# Shaping a nanobody against SpoOM

The surface this nanobody covers on the SpoOM protein of Nannocystis is built mostly from β-strands, with a few adjoining loops. It offers valine, isoleucine, leucine and proline side chains, interspersed with charged and polar ones. All structures and binding outcomes described here are computed, and none has been measured.

Target sequence: MSFIDRIKHAIVGNGEGIALRDLQTAVRAGEDLRGTLELVGGEHDVNLEGVLLRLDEERLIYDNPRHGDFDFWREAAAVTIPLGRSLAPGERLQVPVVLRLPPDLEPSATHRRYRVTAKLQASGRHPKASALVDVVA

Starting nanobody: EVQLVESGGGVVQPGGSLRLSCAASGFIFSLAFMYWYRQAAGIERELIASILDDGESHYVDSVKGRFTISRDNSENTMYLQMNSLRAEDTGLYYCAALVRRGGRYKFYWGQGTLVTVSS

Here is the predicted structure of the unmutated complex.
């Protein structure tokens, strides 16, 4: 049984606000990860071409001299949504997104975590927001 | 083959209403996220409304309260009810879908239907 929870993260891109809203916190391999992106205008107009949503597998390598660091091993899934508009200061835009998880993805564990990242494809800058997702068996 | 066919565009006076339809085929409609875009002369297509597979809807500020997106999964059709139309609503309106193909989601476009708001 998958749990459907909402994740809110704001990782401020360079001047623009981007957040992952209503994102599931847990999902099974072979199923869909659903959520909504919320874009909030920064101090200037910005032209938006699209958004890339990506799920990455990250591993903790205990033999790494930087104990506790995760290596970014691979992209597990990705999708791009066109936007084709500008975003004015203070303007909000919500974009529903869905990402299919490969069926052979290994479950989350102490040494393996998954991160969903939304990368905003804007003129000159690519603001990002991310959240951890629990891949369950 | 994925197909999205818009209809319902036309000429309407300011303050008037139109209802656009998007007939879909070639994929499982009930599982797709659906979107409306519009394109005014000289600018890129812009997202204006979206509807998830469960019917949850989102709108840009310029159309909130005036436009309503909906879907009828039994007829594989998405709709856009446009009320209180303004001159700035003039443009081509495109249906779009995020559809699962080959183990990933892919974005597909319709052909567009023209809406003209003029006196």
């Amino acid at each position: 049984m998958s749990f459907i929870d909402r994740i809110k993260h704001a990782i401020v891109g360079n001047g623009e606000g981007i957040a992952l809203r209503d994102l599931q916190t847990a999902v099974r391999a072979g199923e869909d990860l659903r959520g909504t992106l919320e874009l909030v205008g920064g101090e200037h107009d910005v032209n938006l071409e699209g958004v890339l949503l990506r799920l990455d597998e990250e591993r903790l390598i205990y033999d790494n001299p930087r104990h506790g660091d995760f290596d970014f091993w691979r992209e597990a899934a990705a999708v791009t949504i066109p936007l084709g508009r500008s975003l004015a200061p203070g303007e909000r835009l919500q974009v529903p997104v869905v990402l299919r998880l490969p069926p052979d993805l290994e479950p989350s564990a102490t040494h393996r975590r998954y991160r969903v990242t939304a990368k905003l494809q804007a003129s000159g800058r690519h603001p990002k927001a991310s959240a951890l997702v629990d891949v369950v068996a | 083959e994925v197909q999205l066919v818009e209809s319902g565009g036309g000429v309407v006076q300011p303050g008037g209403s139109l209802r656009l339809s998007c007939a879909a085929s070639g994929f499982i409609f009930s599982l797709a996220f659906m979107y409306w875009y519009r394109q005014a002369a000289g600018i890129e297509r812009e997202l204006i409304a979206s509807i998830l597979d469960d019917g949850e809807s989102h709108y840009v500020d310029s159309v909130k309260g005036r436009f309503t997106i909906s879907r009828d999964n039994s007829e594989n059709t998405m709709y856009l009810q446009m009320n209180s139309l303004r001159a700035e609503d003039t443009g081509l309106y495109y249906c779009a879908a995020l559809v699962r193909r080959g183990g990933r989601y892919k974005f597909y476009w319709g052909q567009g239907t023209l809406v003209t708001v003029s006196s």

Residues are numbered sequentially along each chain, not by an antibody scheme. Each step modifies the best design so far, called the baseline, and is compared with it.

## Step 1: L52I+G103E

If the binder carried L52I+G103E, would its binding get stronger? Yes, it is predicted to get much stronger.

In CDR2, Ile52 rests against target Pro96, as leucine did. In CDR3, Gly103 only grazes target Arg100, whereas Glu103 has a side chain to lay against target Pro103. Its negative charge may also suit the nearby arginine. In the framework, binder Val60 gains contact with target Arg85, binder Asp61 approaches the similarly charged target Glu91, and binder Glu44 leaves target Gly84. Neither substitution can be credited alone, and both enter the baseline.

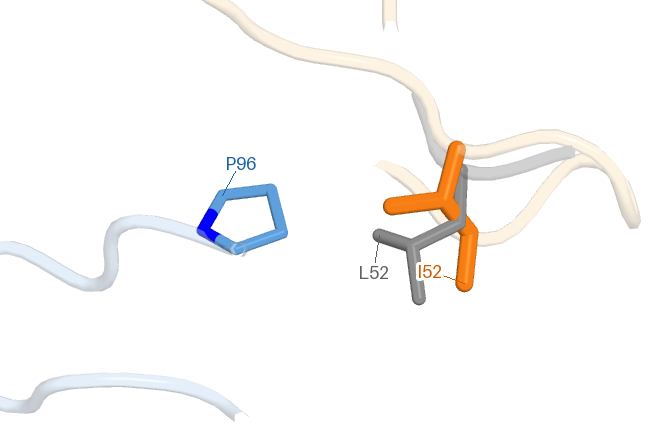
L52I beside target Pro96, with the old side chain in gray, the new one in orange and the target in blue. Throughout, dashed lines are the polar contacts of just the one model drawn; some don't hold up in repeat predictions, and the text doesn't count them.

## Step 2: E103D

What happens to binding when the binder carries E103D? Predicted binding stays about level.

Aspartate is one carbon shorter than glutamate but keeps both the charge and the contact with target Pro103, so the extra reach seems unnecessary. The baseline keeps Glu103.

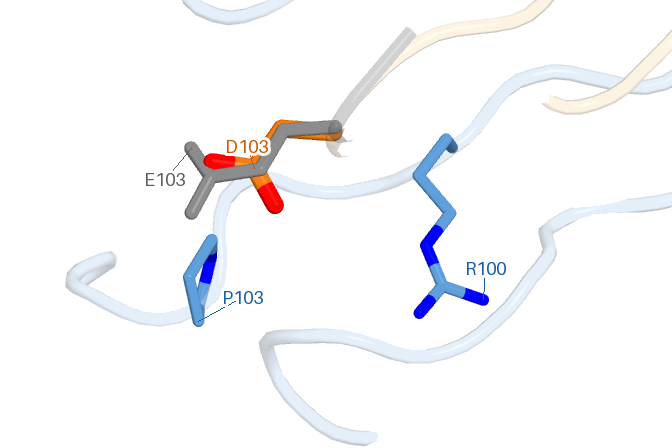
E103D with target Arg100 and Pro103.

## Step 3: D53P+E103G

Suppose we introduce D53P+E103G: what happens to binding? In the model, it roughly stays put.

Binder Asp53 forms a salt bridge with target Arg34, which Pro53 hardly reaches. Binder Asp54 takes over the bridge, perhaps compensating. Gly103 gives up target Pro103 and only brushes target Arg100, while binder Leu98 and Phe107 lose some hydrophobic contacts. It is unclear why these losses cost so little. Neither substitution is kept.

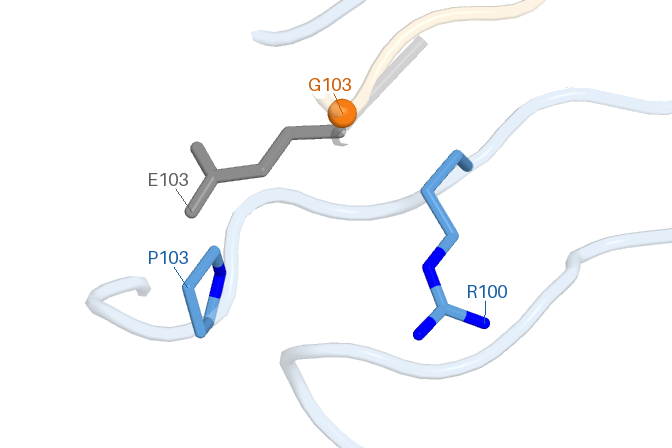
E103G with target Arg100 and Pro103.

## Step 4: S50F

True or false: the S50F variant would outperform the baseline? False, it is predicted to underperform by a wide margin.

The binder's small Ser50 sits against target Pro96. With phenylalanine there, no reliable bound arrangement emerges. A plausible inference is that the ring has no room between the proteins. Ser50 stays.

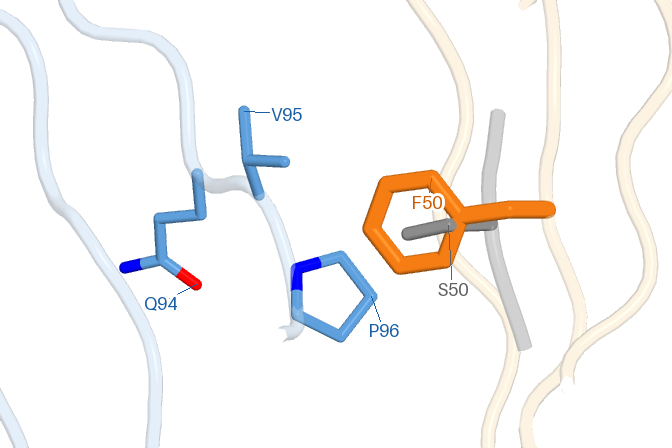
S50F with target Gln94, Val95 and Pro96.

## Step 5: F107T

Does F107T tend to improve or spoil binding? It tends to spoil modelled binding, and badly.

Binder Phe107, in CDR3, lies against target Ile81 and Pro82. Threonine only skims target Thr80 and Pro82. Being short and polar, it probably leaves uncovered a nonpolar patch that the ring buries. The baseline retains Phe107.

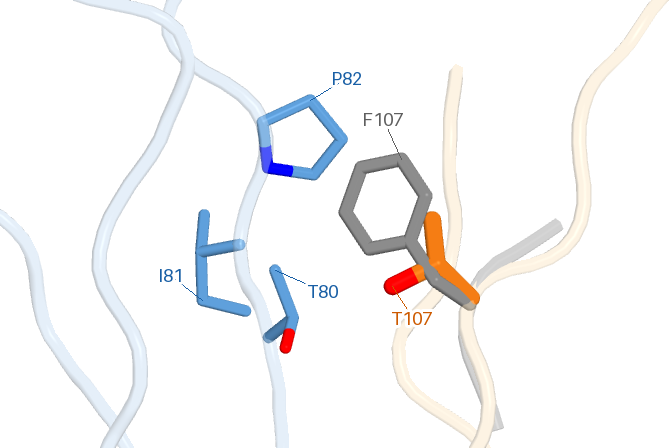
F107T with target Thr80, Ile81 and Pro82.

## Step 6: F33L

How does F33L rate as a modification? Most likely very beneficial, according to the prediction.

In CDR1, Leu33 keeps phenylalanine's contacts with target Pro96, Val97 and Val98 but no longer touches target Arg34. That arginine gains hydrogen bonds to the backbone of binder Leu31 and to binder Tyr105. The smaller side chain may free it to find polar partners while still covering the hydrophobic strand. F33L joins the baseline.

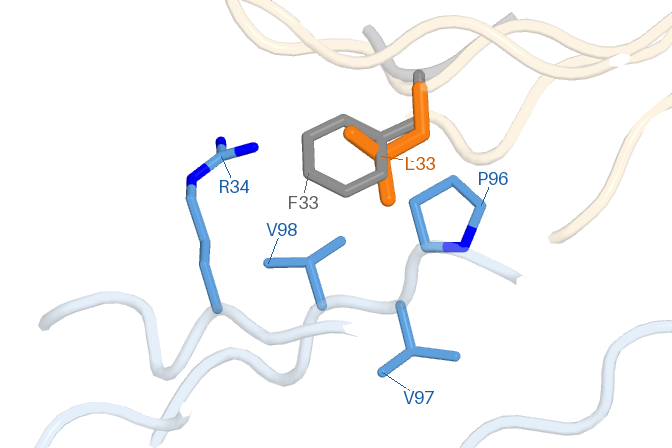
F33L with target Arg34, Pro96, Val97 and Val98.

## Step 7: Y105W

If the binder carried Y105W, would its binding get stronger? No, it is expected to weaken greatly instead.

Binder Tyr105 hydrogen-bonds to target Asp32 and Arg34 and lies across target Asp32, Val98, Leu99 and Arg100. Tryptophan preserves all of this except the bond to Arg34. Tyrosine's hydroxyl can both donate and accept hydrogen bonds, whereas tryptophan's ring NH only donates, which may explain the loss. Tyr105 stays.

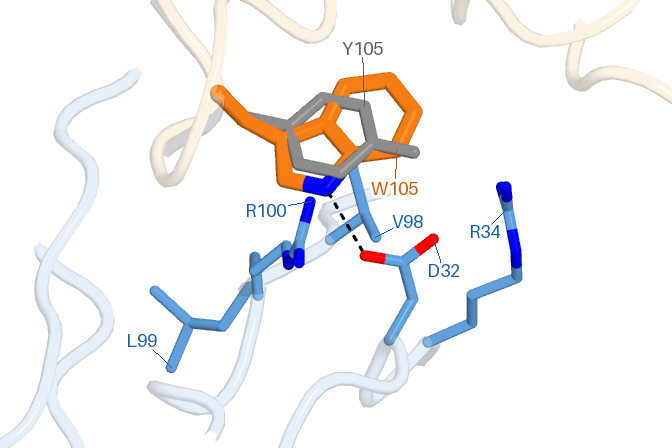
Y105W with target Asp32, Arg34, Val98, Leu99 and Arg100.

## Step 8: H58Q

What happens to binding when the binder carries H58Q? Computed binding deteriorates.

Both histidine and glutamine touch target Gln94. Elsewhere, binder Val60 loses contact with target Leu93, and binder Glu56 is no longer near the like charge of target Asp22. These mixed changes do not clearly explain the decline. The baseline keeps His58.

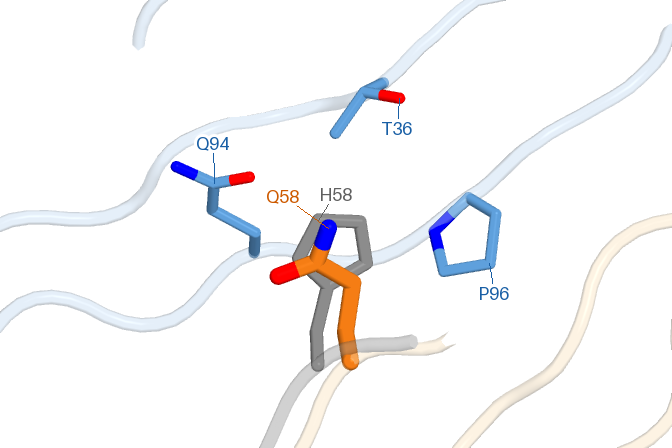
H58Q with target Thr36, Gln94 and Pro96.

## Step 9: H58T+L98F

Suppose we introduce H58T+L98F: how does binding respond? Predicted binding decreases sharply.

In the baseline, binder His58 meets target Gln94, and binder Leu98 nestles among target Val79, Ile81 and Val98. The variant cannot be placed on the target with confidence. Phenylalanine may crowd that cluster, or threonine may be too short to replace histidine, but the effects cannot be separated. Both are dropped.

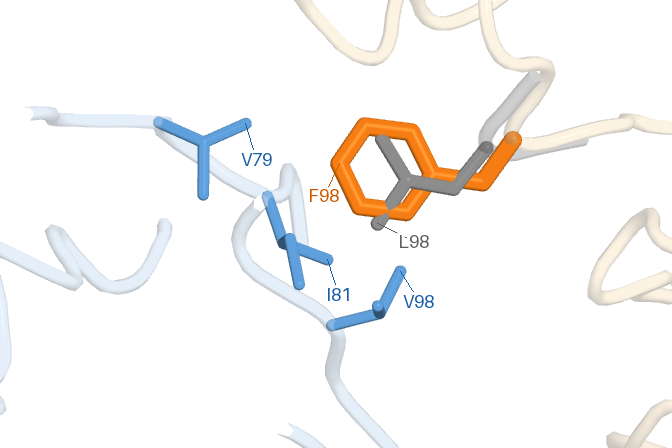
L98F with target Val79, Ile81 and Val98.

## Step 10: I52L+E56G

True or false: I52L+E56G would outperform the baseline? False, the two are predicted to roughly tie.

Binder Leu52 touches target Pro96 just as isoleucine does. Gly56 removes a negative charge near target Asp22 and makes no lasting contact, while binder Leu47 loses touch with target Val95. The substitutions could each be neutral or could offset one another. The baseline is unchanged.

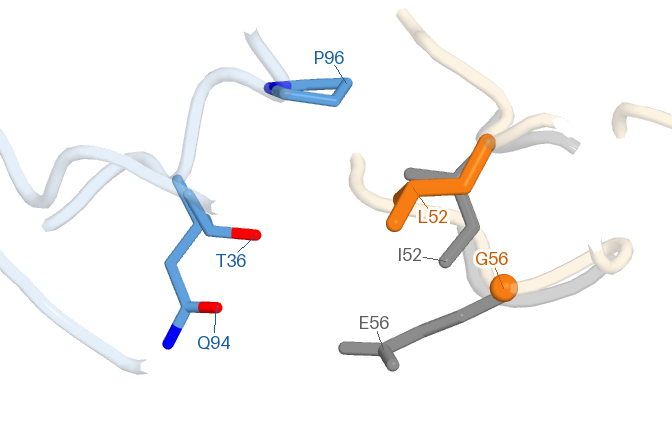
I52L+E56G with target Thr36, Gln94 and Pro96.

## Step 11: Y105Q+F107S

Does Y105Q+F107S tend to improve or spoil binding? It tends to spoil it severely in the model.

Two CDR3 rings disappear together: binder Tyr105, which bonds to target Asp32 and Arg34, and binder Phe107, which covers target Ile81 and Pro82. No trustworthy complex results, so the new contacts are unknown. Smaller polar residues probably cannot replace that packing. Neither is carried forward.

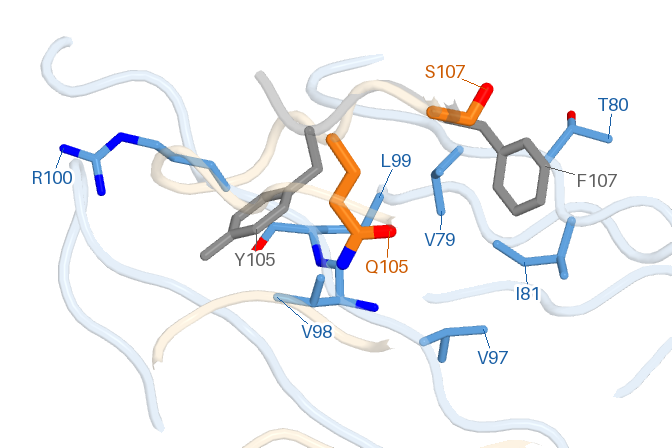
Y105Q+F107S laid onto the earlier design's pose, with target Val79 to Ile81 and Val97 to Arg100.

## Step 12: D53I

How does D53I rate as a modification? Most likely neutral for predicted binding.

Binder Ile53 trades the salt bridge with target Arg34 for simple packing against it. Binder Leu47 and Val60 also shed some hydrophobic contacts. The bridge appears dispensable, perhaps because arginine's carbon stem accepts a nonpolar neighbor. Asp53 remains.

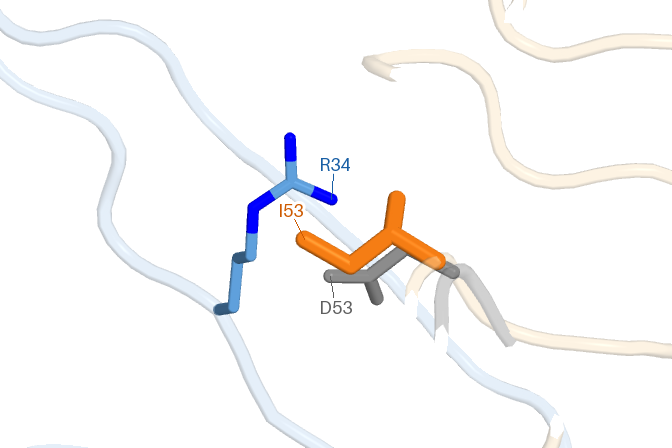
D53I with target Arg34.

## Step 13: H58L

If the binder carried H58L, would its binding get stronger? No, the model has it weakening instead.

Binder Leu58 still touches target Gln94 and adds target Pro96. However, binder Tyr35 stops packing against target Ile81, and binder Leu47 against target Leu83, while binder Glu56 parts from target Asp22. Since glutamine also falls short, histidine's flat ring may seat the binder better than either replacement. His58 stays.

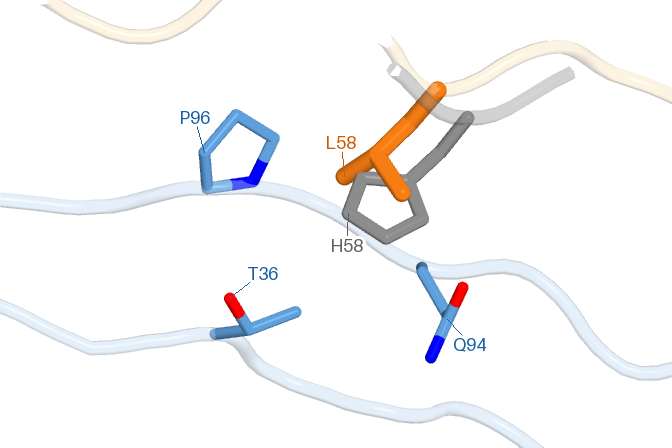
H58L with target Thr36, Gln94 and Pro96.

## Step 14: D53E

What happens to binding when the binder carries D53E? It is expected to stay about level.

Binder Glu53 preserves the salt bridge to target Arg34 and adds packing against it, with no evident benefit. This position seems tolerant of quite different side chains. The baseline keeps Asp53.

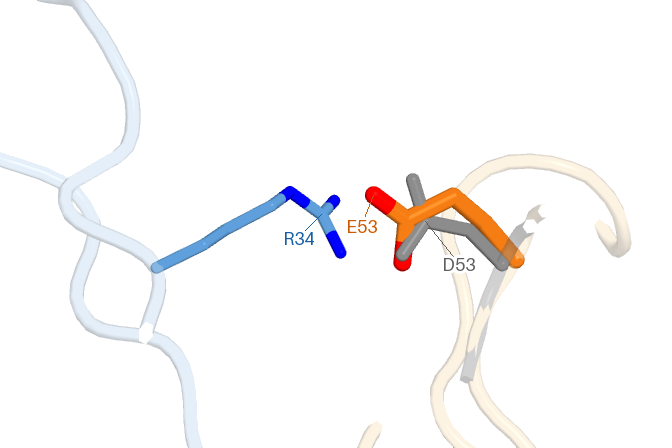
D53E with target Arg34.

## Step 15: I52F

Suppose we introduce I52F: what happens to binding? Modelled binding decreases steeply.

Binder Phe52 keeps isoleucine's contact with target Pro96 and extends to target Gly35 and Thr36, while binder Val60 loses target Leu93. The ring may wedge the surfaces out of alignment, so touching more residues need not mean a better fit. Ile52 stays.

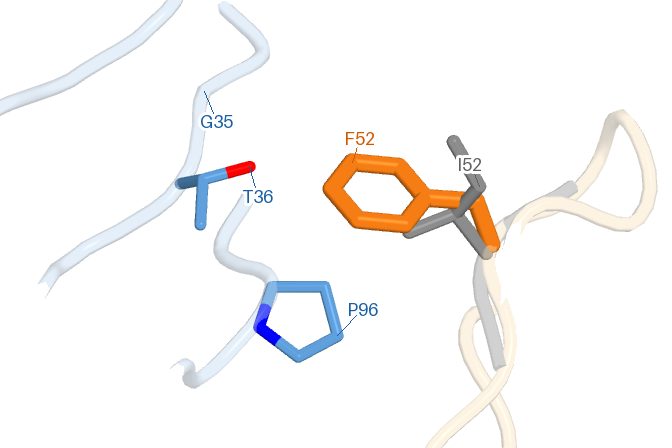
I52F with target Gly35, Thr36 and Pro96.

## The resulting design: F33L+L52I+G103E

The best design is the baseline from step 6, which is predicted to bind far better than the starting nanobody and has a confidently modelled interface.

Final nanobody: EVQLVESGGGVVQPGGSLRLSCAASGFIFSLALMYWYRQAAGIERELIASIIDDGESHYVDSVKGRFTISRDNSENTMYLQMNSLRAEDTGLYYCAALVRRGERYKFYWGQGTLVTVSS

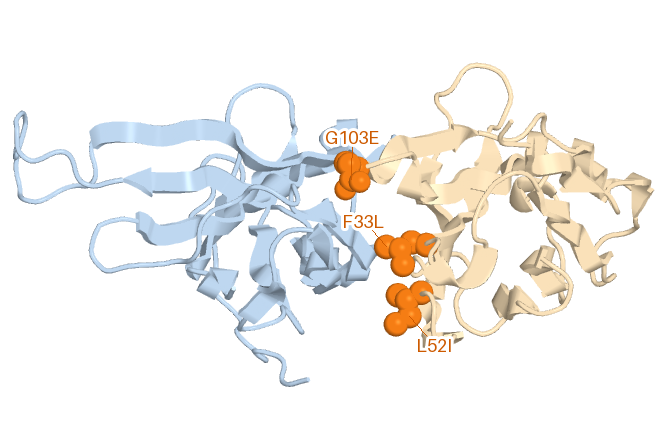
The whole final complex, with the target in pale blue, the binder in pale orange and the side chains of F33L+L52I+G103E as orange spheres.

## What this target wants from a binder

Around target Pro96, the predictions favor compact binder side chains: leucine at 33, serine at 50, and isoleucine or possibly leucine at 52. Phenylalanine fares much worse at all three. Beside target Gln94, they prefer binder His58 to glutamine or leucine.

In CDR3, they favor keeping particular rings. Binder Tyr105 links target Asp32 and Arg34, and binder Phe107 covers target Ile81 and Pro82. Avoid tryptophan at 105 and small polar replacements for these rings. Binder Leu98 is prudent to keep, though it is never varied alone. The modelled interface also uses hydrogen bonds from binder Tyr35, Tyr37 and Leu47 to the target backbone, which no substitution tests directly.

Charge appears more negotiable. Binder position 53 needs no salt bridge, and 103 accepts either acid. L52I+G103E is favored as a pair, but reversing either alongside another substitution gives a tie, so the source of that gain remains unresolved. Overall, the predictions favor modest bulk against the target's Pro96 strand, with tyrosine and phenylalanine anchoring CDR3.